# Editing a minibinder against Cmr5

The target was the CRISPR type III-B/RAMP module-associated protein Cmr5, from Bacillota.

Target sequence: MKITIEMSEVAYEIAKKVYSGKHTRTEGKIEINKITGMNEGSAQAFITIFLAMMNGEVYKRAFNNETNRLLFERIKRDFGNEYYIKALDAAQQHVYYYSTLDKGNLVGLQSIINEMRS

Starting binder sequence: QIEQVKKQLDMVEDMMSAAMAANPAELMQMANAAGVSDEDEYFDMLMAMRSKLEEELMRLEEQQQ

Predicted complex (target, then binder):
């Protein structure tokens, strides 16, 4: 089985409940796993990345490019341009972080950031 | 050449999506089959593969233009 974009949309809705304080991180992780089948480690990472995006803070684990696009688009839709810019700043910091690891460059994510800022 | 790299990128993206849905035992099997020691190293390996393929695709597309 693999995670679909629809499952990522559900995970995003649950991550918003964690952001608003309706759920703890643990409650959100468990609920994402139950509803979508995303494993708990990935669900925890999803919440961590979403919260970092909302605060404009660096994160260190990554998603596939489809999930990154979803998060940027949904954050803009639900929280507006200020938070959209914060999310793109967080992703830009992730690109810079990854470049220090000597494992290659995140050209795809950088391209998405450039596209979305224009 | 561009089509081959695009196919490899699709495969890596599919592997990442499958790893996100795998239970702990399945994820460790995927990591062990790939020759890495744990789940975090497996995701790191997938990211590195994608990064390299994206760089190669960009290089090939620039050569065509």
């Amino acid at each position: 089985m693999k995670i679909t974009i629809e499952m990522s949309e559900v995970a995003y809705e649950i991550a918003k409940k964690v952001y608003s304080g309706k759920h703890t991180r643990t409650e959100g992780k468990i609920e994402i796993n139950k509803i979508t089948g995303m494993n708990e480690g990935s669900a925890q990472a999803f919440i961590t990345i979403f919260l970092a995006m909302m605060n404009g803070e660096v994160y260190k684990r990554a998603f596939n490019n489809e999930t990154n696009r979803l998060l940027f688009e949904r954050i803009k839709r639900d929280f507006g341009n200020e938070y959209y810019i914060k999310a793109l700043d967080a992703a830009q910091q992730h690109v810079y972080y990854y470049s220090t690891l000597d494992k290659g460059n995140l050209v795809g994510l950088q391209s998405i950031i450039n596209e979305m800022r224009s | 050449q561009i089509e081959q790299v695009k196919k490899q990128l699709d495969m890596v993206e599919d592997m990442m999506s499958a790893a996100m849905a795998a239970n702990p035992a399945e994820l460790m099997q995927m990591a062990n089959a790939a020759g890495v020691s744990d789940e975090d190293e497996y995701f790191d390996m997938l990211m590195a593969m994608r990064s390299k393929l994206e760089e190669e695709l960009m290089r090939l597309e620039e050569q065509q233009q």

All structures and changes in binding described here were computed, and none was checked by experiment.

## 1. Met47Tyr

Met47Tyr ranked higher than the starting sequence and became the working design. In the binder's third helix, methionine had rested against target Ala62, Tyr98 and Leu106. Tyrosine kept these contacts and added a hydrogen bond to target His94, so the site appeared to suit a nonpolar ring with a polar tip. Nearby, binder Ser51 switched its hydrogen bond from the backbone of target Asn105 to that of Lys103.

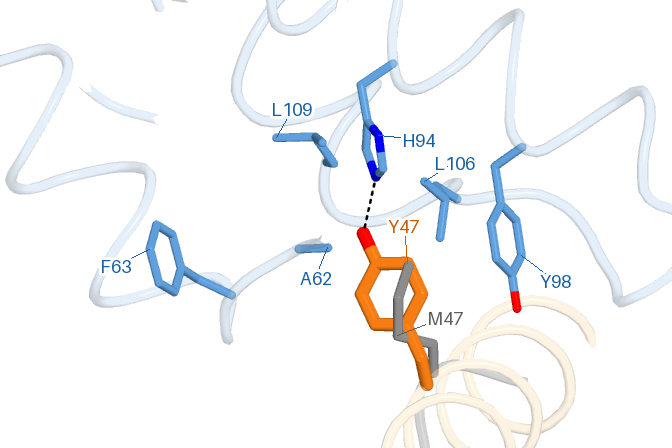
Met47Tyr near target Ala62, His94, Tyr98 and Leu106, with the old side chain gray, the new one orange and target residues blue. Only one of the repeated predictions is pictured each time, with dashes for its possible hydrogen bonds; only those that persist from model to model count as bonds in the text.

## 2. Ala21Ile + Ser51Ala

Ala21Ile + Ser51Ala gave a better predicted binder, and both edits were kept. At the end of the binder's first helix, isoleucine retained alanine's contacts with target Met1 and Lys2 but exchanged Ile3 for Gly37. Binder Ala51 stayed against target Gly104, without serine's hydrogen bond to Lys103. A larger nonpolar surface at position 21 may have helped, but neither edit was tested alone.

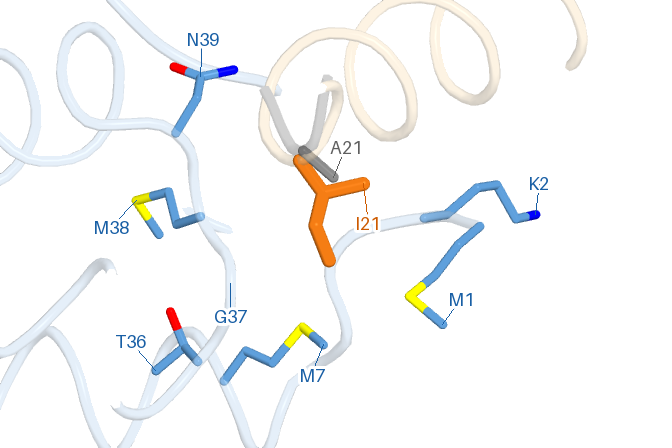
Ala21Ile beside target Met1, Lys2, Met7, Gly37 and Met38.

## 3. Glu55Lys

The Glu55Lys mutant ranked lower than the working design. In the third helix, glutamate had lain along target Gly104, Asn105 and Val107, hydrogen bonding to both the backbone and side chain of Asn105. Lysine only grazed Asn105 and Val107. Its amine cannot accept hydrogen bonds as a carboxylate does, which probably explained the loss. Glu55 stayed.

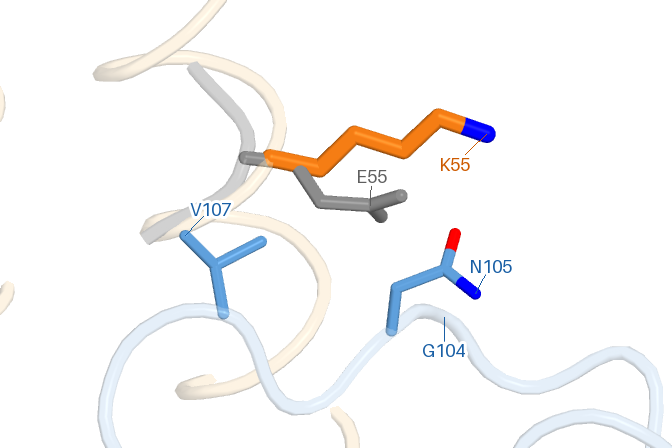
Glu55Lys with target Gly104, Asn105 and Val107.

## 4. Phe43Gln

Phe43Gln left the ranking essentially unchanged and was not adopted. The third-helix phenylalanine had leaned on target Arg61, whereas glutamine merely brushed Ser42. Binder Ile21 also lost touch with target Gly37. Neither lost contact seemed to have contributed much.

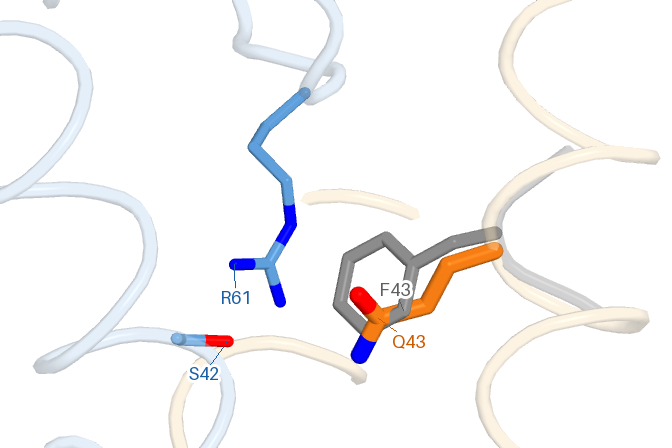
Phe43Gln near target Ser42 and Arg61.

## 5. Asp44Ser

With Asp44Ser, predicted binding stayed about level. Aspartate, in the third helix, had made only glancing contact with target Tyr98 and Lys103. Serine formed a hydrogen bond to Lys103, but removing a negative charge near that lysine may have offset the gain. The working design kept Asp44.

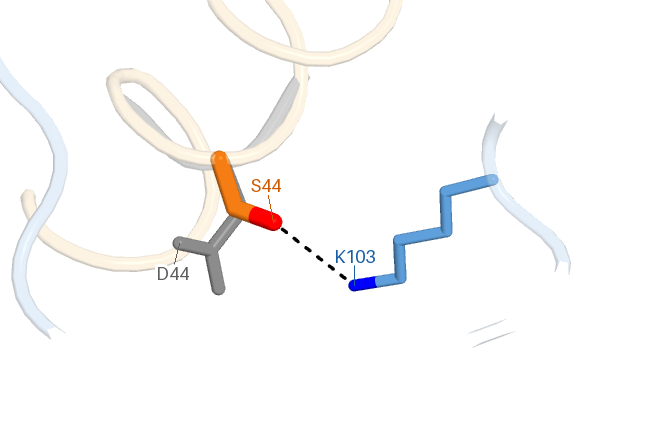
Asp44Ser next to target Lys103.

## 6. Ala19Leu + Glu54Lys

Ala19Leu + Glu54Lys ranked far lower and was discarded. Binder Ala19, in the first helix, had hydrogen bonded through its backbone to target Asn39. Binder Glu54, in the third, had bonded to target Asn65 and the backbone of Gly108. The mutant could not be placed reliably on the target, so its contacts were unknown. Either the added bulk or the charge reversal could have been responsible.

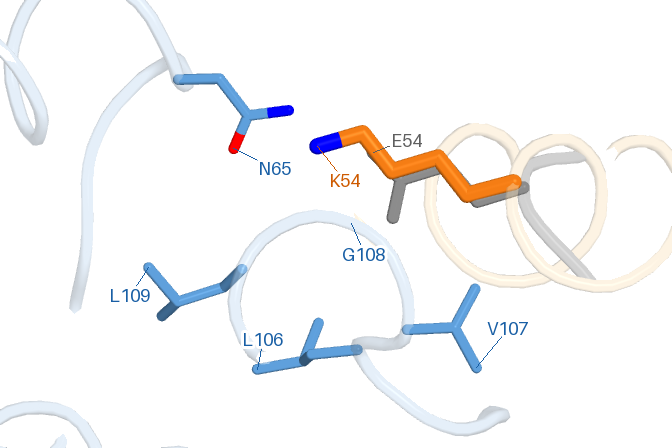
Glu54Lys near target Asn65, Val107 and Gly108, with the mutant laid onto the earlier design's pose.

## 7. Ala22Asn + Asp44Leu

Ala22Asn + Asp44Leu was a much poorer predicted binder, and neither edit was retained. Binder Ala22, in the loop after the first helix, had made a backbone hydrogen bond to target Asn39, while binder Asp44 lay at the fringe of the interface. This mutant's binding position was also too uncertain to interpret. Serine had shown that aspartate was dispensable at 44, but not whether leucine would be tolerated.

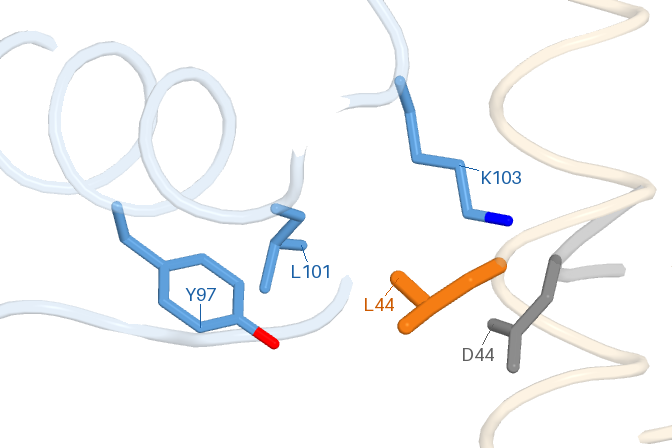
Asp44Leu near target Tyr97, Leu101 and Lys103.

## 8. Phe43Tyr

Phe43Tyr ranked about the same as the working design, which kept phenylalanine. The ring's contact moved from target Arg61 to Ala62, and the new hydroxyl found no hydrogen bond partner on the target. Binder Met16 gained contact with target Asn64, while binder Ile21 lost target Gly37. These exchanges brought no evident net benefit.

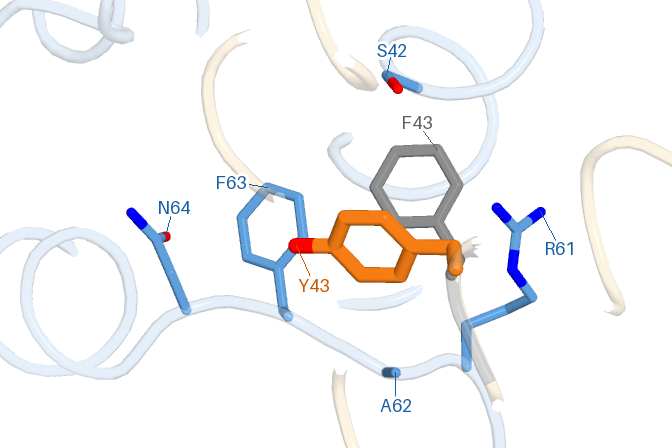
Phe43Tyr among target Ser42, Arg61, Ala62 and Phe63.

## 9. Ala18Gln + Met20Tyr

Ala18Gln + Met20Tyr ranked higher, and both first-helix edits entered the working design. Tyrosine preserved methionine's contacts with target Ile3, Ser42 and Phe63, along with the backbone hydrogen bonds to Asn39. It also reached target Asn64 and hydrogen bonded to its backbone. Glutamine, like the alanine before it, only skimmed target Met1 and Lys2. The contacts pointed toward binder Tyr20, although the paired edits left the credit unresolved.

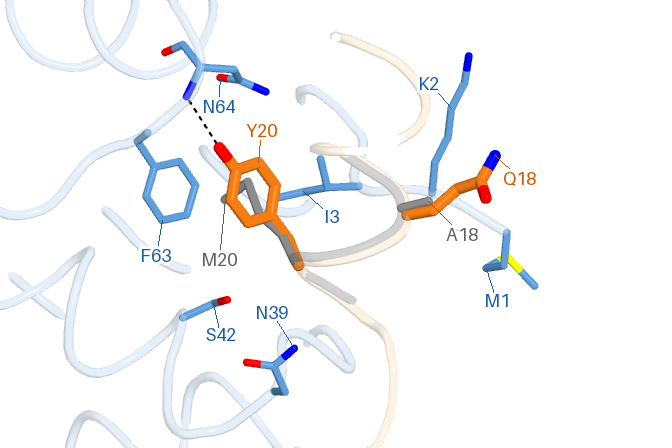
Met20Tyr and Ala18Gln with target Met1, Lys2, Ile3, Asn39, Ser42, Phe63 and Asn64.

## 10. Glu13Pro + Tyr20Trp

Glu13Pro + Tyr20Trp fell far below the working design and was dropped. Binder Glu13 had been only lightly in touch with target Asn64 and Asn65, and proline made no lasting contact. Tryptophan gained target Thr4, Met7 and Met38 but lost Ile3 and Asn64. Binder Asp14 lost its salt bridge to target Lys2, and binder Ser17 traded target Lys2 and Ile3 for a hydrogen bond to Thr4. Proline may have distorted the first helix, or the larger ring may have displaced it.

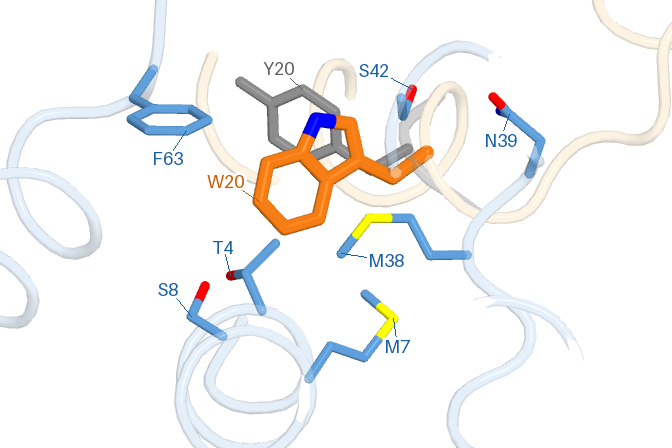
Tyr20Trp among target Thr4, Met7, Met38, Asn39, Ser42 and Phe63.

## 11. Ala48Ser

Ala48Ser produced a better predicted binder and was carried forward. The third-helix alanine had made a backbone hydrogen bond to target Tyr98. Serine kept it, settled against target Lys103 and hydrogen bonded to that residue's backbone. A hydroxyl apparently supplied a useful polar partner for this target loop with little extra bulk.

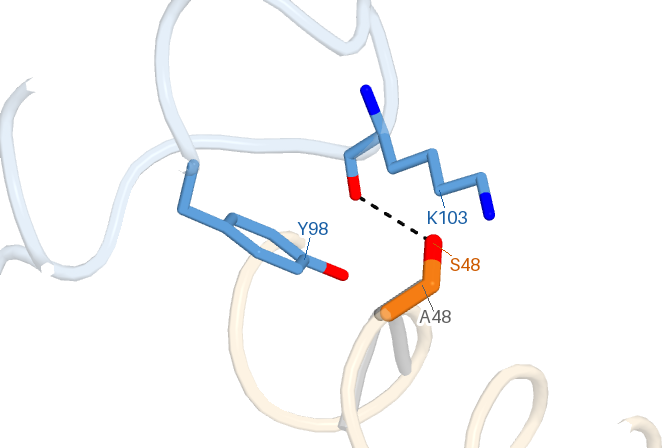
Ala48Ser beside target Tyr98 and Lys103.

## 12. Tyr47Trp

Tyr47Trp ranked much lower, so tyrosine remained. Tryptophan held on to target Ala62 but lost Tyr98, Leu106 and the hydrogen bond to His94. Binder Tyr20 also lost its close fit against target Asn64, and a new bond from binder Arg50 to the target Phe63 backbone did not compensate. The fused rings were probably too broad for a site that had accommodated methionine and tyrosine.

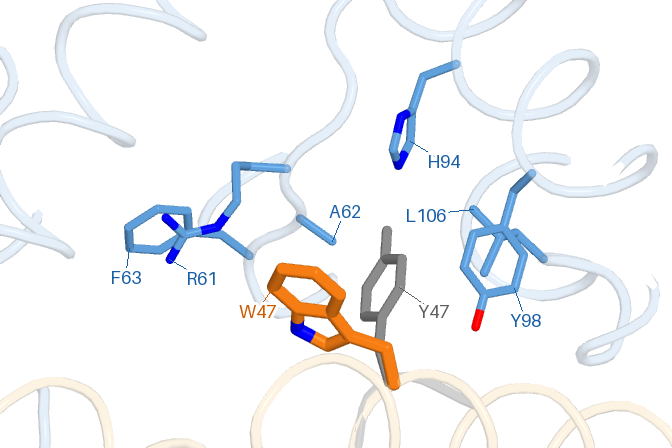
Tyr47Trp with target Ala62, His94, Tyr98 and Leu106.

## 13. Ser17Lys + Gln18Lys

Predicted binding was far poorer with Ser17Lys + Gln18Lys, and the pair was rejected. Binder Ser17 had nestled against target Lys2 and shared a backbone hydrogen bond with Ile3. Lysine lost both interactions, touching target Met1 and Thr4 instead. Binder Lys18 lost even glutamine's faint contacts. Two long, positive side chains near target Lys2 may have caused crowding or repulsion, though their separate effects were unknown.

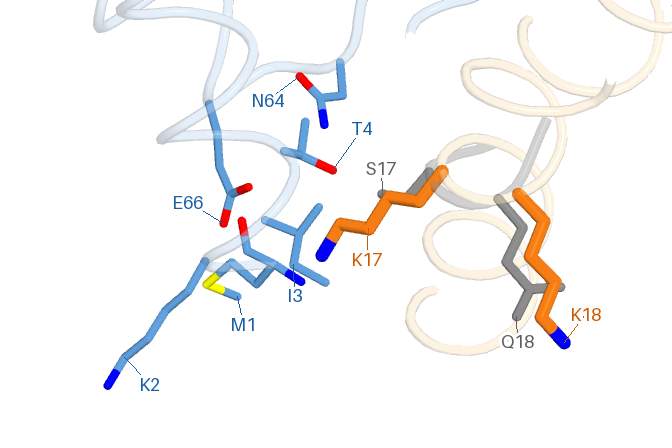
Ser17Lys and Gln18Lys near target Met1, Lys2, Ile3 and Thr4.

## 14. Phe43His

The Phe43His mutant ranked higher and became the working design. By this stage, phenylalanine only brushed target Ser42, and histidine did the same. The contacts therefore did not explain the improvement, and glutamine and tyrosine had brought no such gain in an earlier working design.

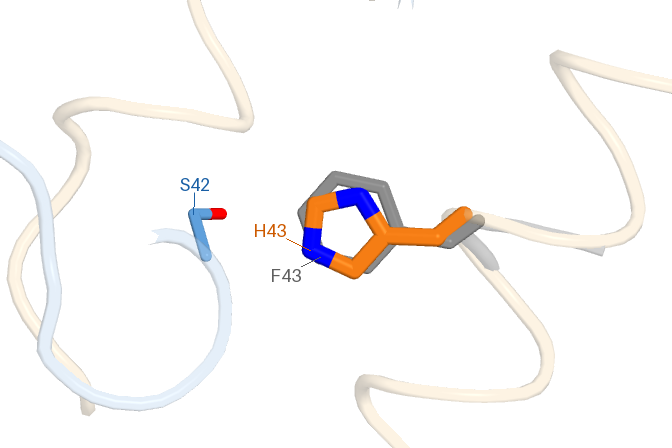
Phe43His near target Ser42.

## 15. Glu54Asp

Glu54Asp was a poorer predicted binder, and Glu54 was retained. Aspartate lost the hydrogen bonds to target Asn65 and the Gly108 backbone, making only marginal contact there. Binder Ser17 also lost its backbone bond to target Ile3, and binder Glu55 left target Gly104. Since the charge was unchanged, the side chain was probably too short, by one methylene group, to reach its partners.

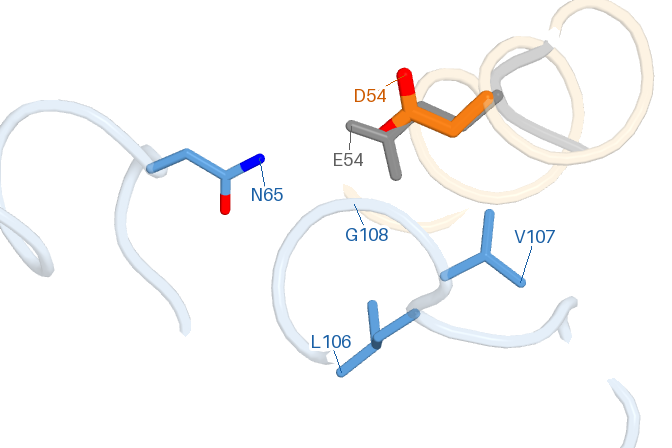
Glu54Asp with target Asn65, Val107 and Gly108.

## 16. Ala19Leu + Ala51Val

Ala19Leu + Ala51Val ranked far lower and was set aside. Leucine kept the backbone bond to target Asn39. Valine extended alanine's contact with target Gly104 to Tyr98, Asn105 and Leu106. Across the interface, however, binder Ser17 and Tyr20 lost their hydrogen bonds to the target Ile3 and Asn64 backbones. The branched valine may have shifted the binder, but Ala19Leu had now appeared in two much poorer mutants and remained equally suspect.

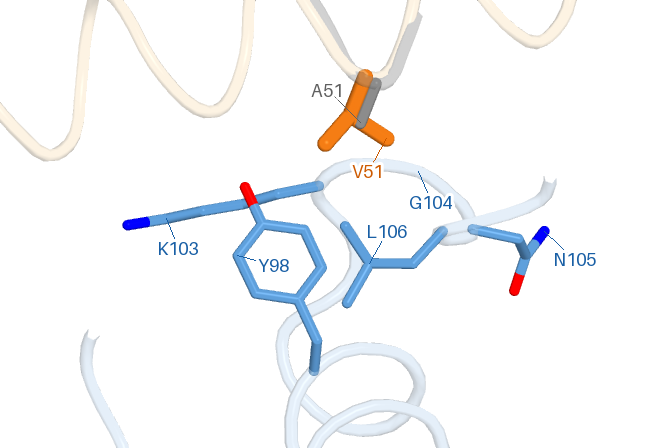
Ala51Val against target Tyr98, Gly104, Asn105 and Leu106.

## 17. Asp14Glu

Asp14Glu made no appreciable difference to the ranking and was not kept. Both acids formed a salt bridge from the first helix to target Lys2, and glutamate also lay against it. The flexible lysine could presumably accommodate either length.

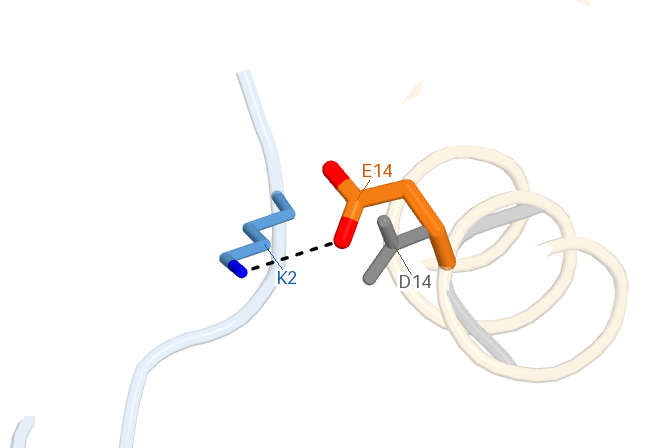
Asp14Glu beside target Lys2.

## The final design

The best design was mutant 14, carrying Ala18Gln + Met20Tyr + Ala21Ile + Phe43His + Met47Tyr + Ala48Ser + Ser51Ala. It was a far better predicted binder than the starting design, with a confidently modelled interface.

Final binder sequence: QIEQVKKQLDMVEDMMSQAYIANPAELMQMANAAGVSDEDEYHDMLYSMRAKLEEELMRLEEQQQ

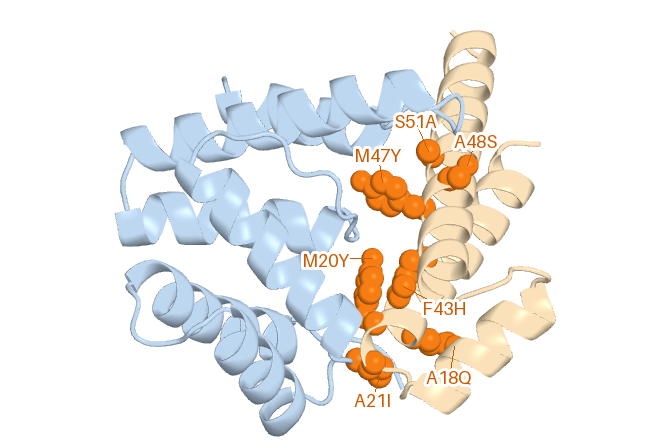
The final complex, with the target pale blue, the binder pale orange and side chains that differ from the start as orange spheres.

## What the target wanted from a binder

Along the binder's first helix, the predictions favored an acid at 14 for target Lys2 and a small Ser17 near the target Ile3 backbone. Binder Tyr20 joined nonpolar packing at target Ile3 and Phe63 to a hydrogen bond with Asn64, while binder Ile21 covered target Met1, Ile3, Met7 and Met38. The backbone at binder positions 19, 20 and 22 held target Asn39. Support for Tyr20, Ile21 and Ala51 came from paired edits.

Along the third helix, single edits favored Tyr47 for target His94, Tyr98 and Leu106, and Ser48 for the target Lys103 backbone. Glutamates at binder positions 54 and 55 supplied hydrogen bonds to target Asn65, Gly108 and Asn105, with a small Ala51 against target Gly104. Binder His43 was preferred for no clear structural reason.

The predictions argued against tryptophan at binder position 47, aspartate at 54 and lysine at 55. Less certainly, because these came in pairs, they disfavored proline at 13, lysine at 17, 18 or 54, leucine at 19 or 44, tryptophan at 20, asparagine at 22 and valine at 51. Overall, they favored side chains just large enough to fill their sites and reach a polar partner while leaving the existing backbone hydrogen bonds intact.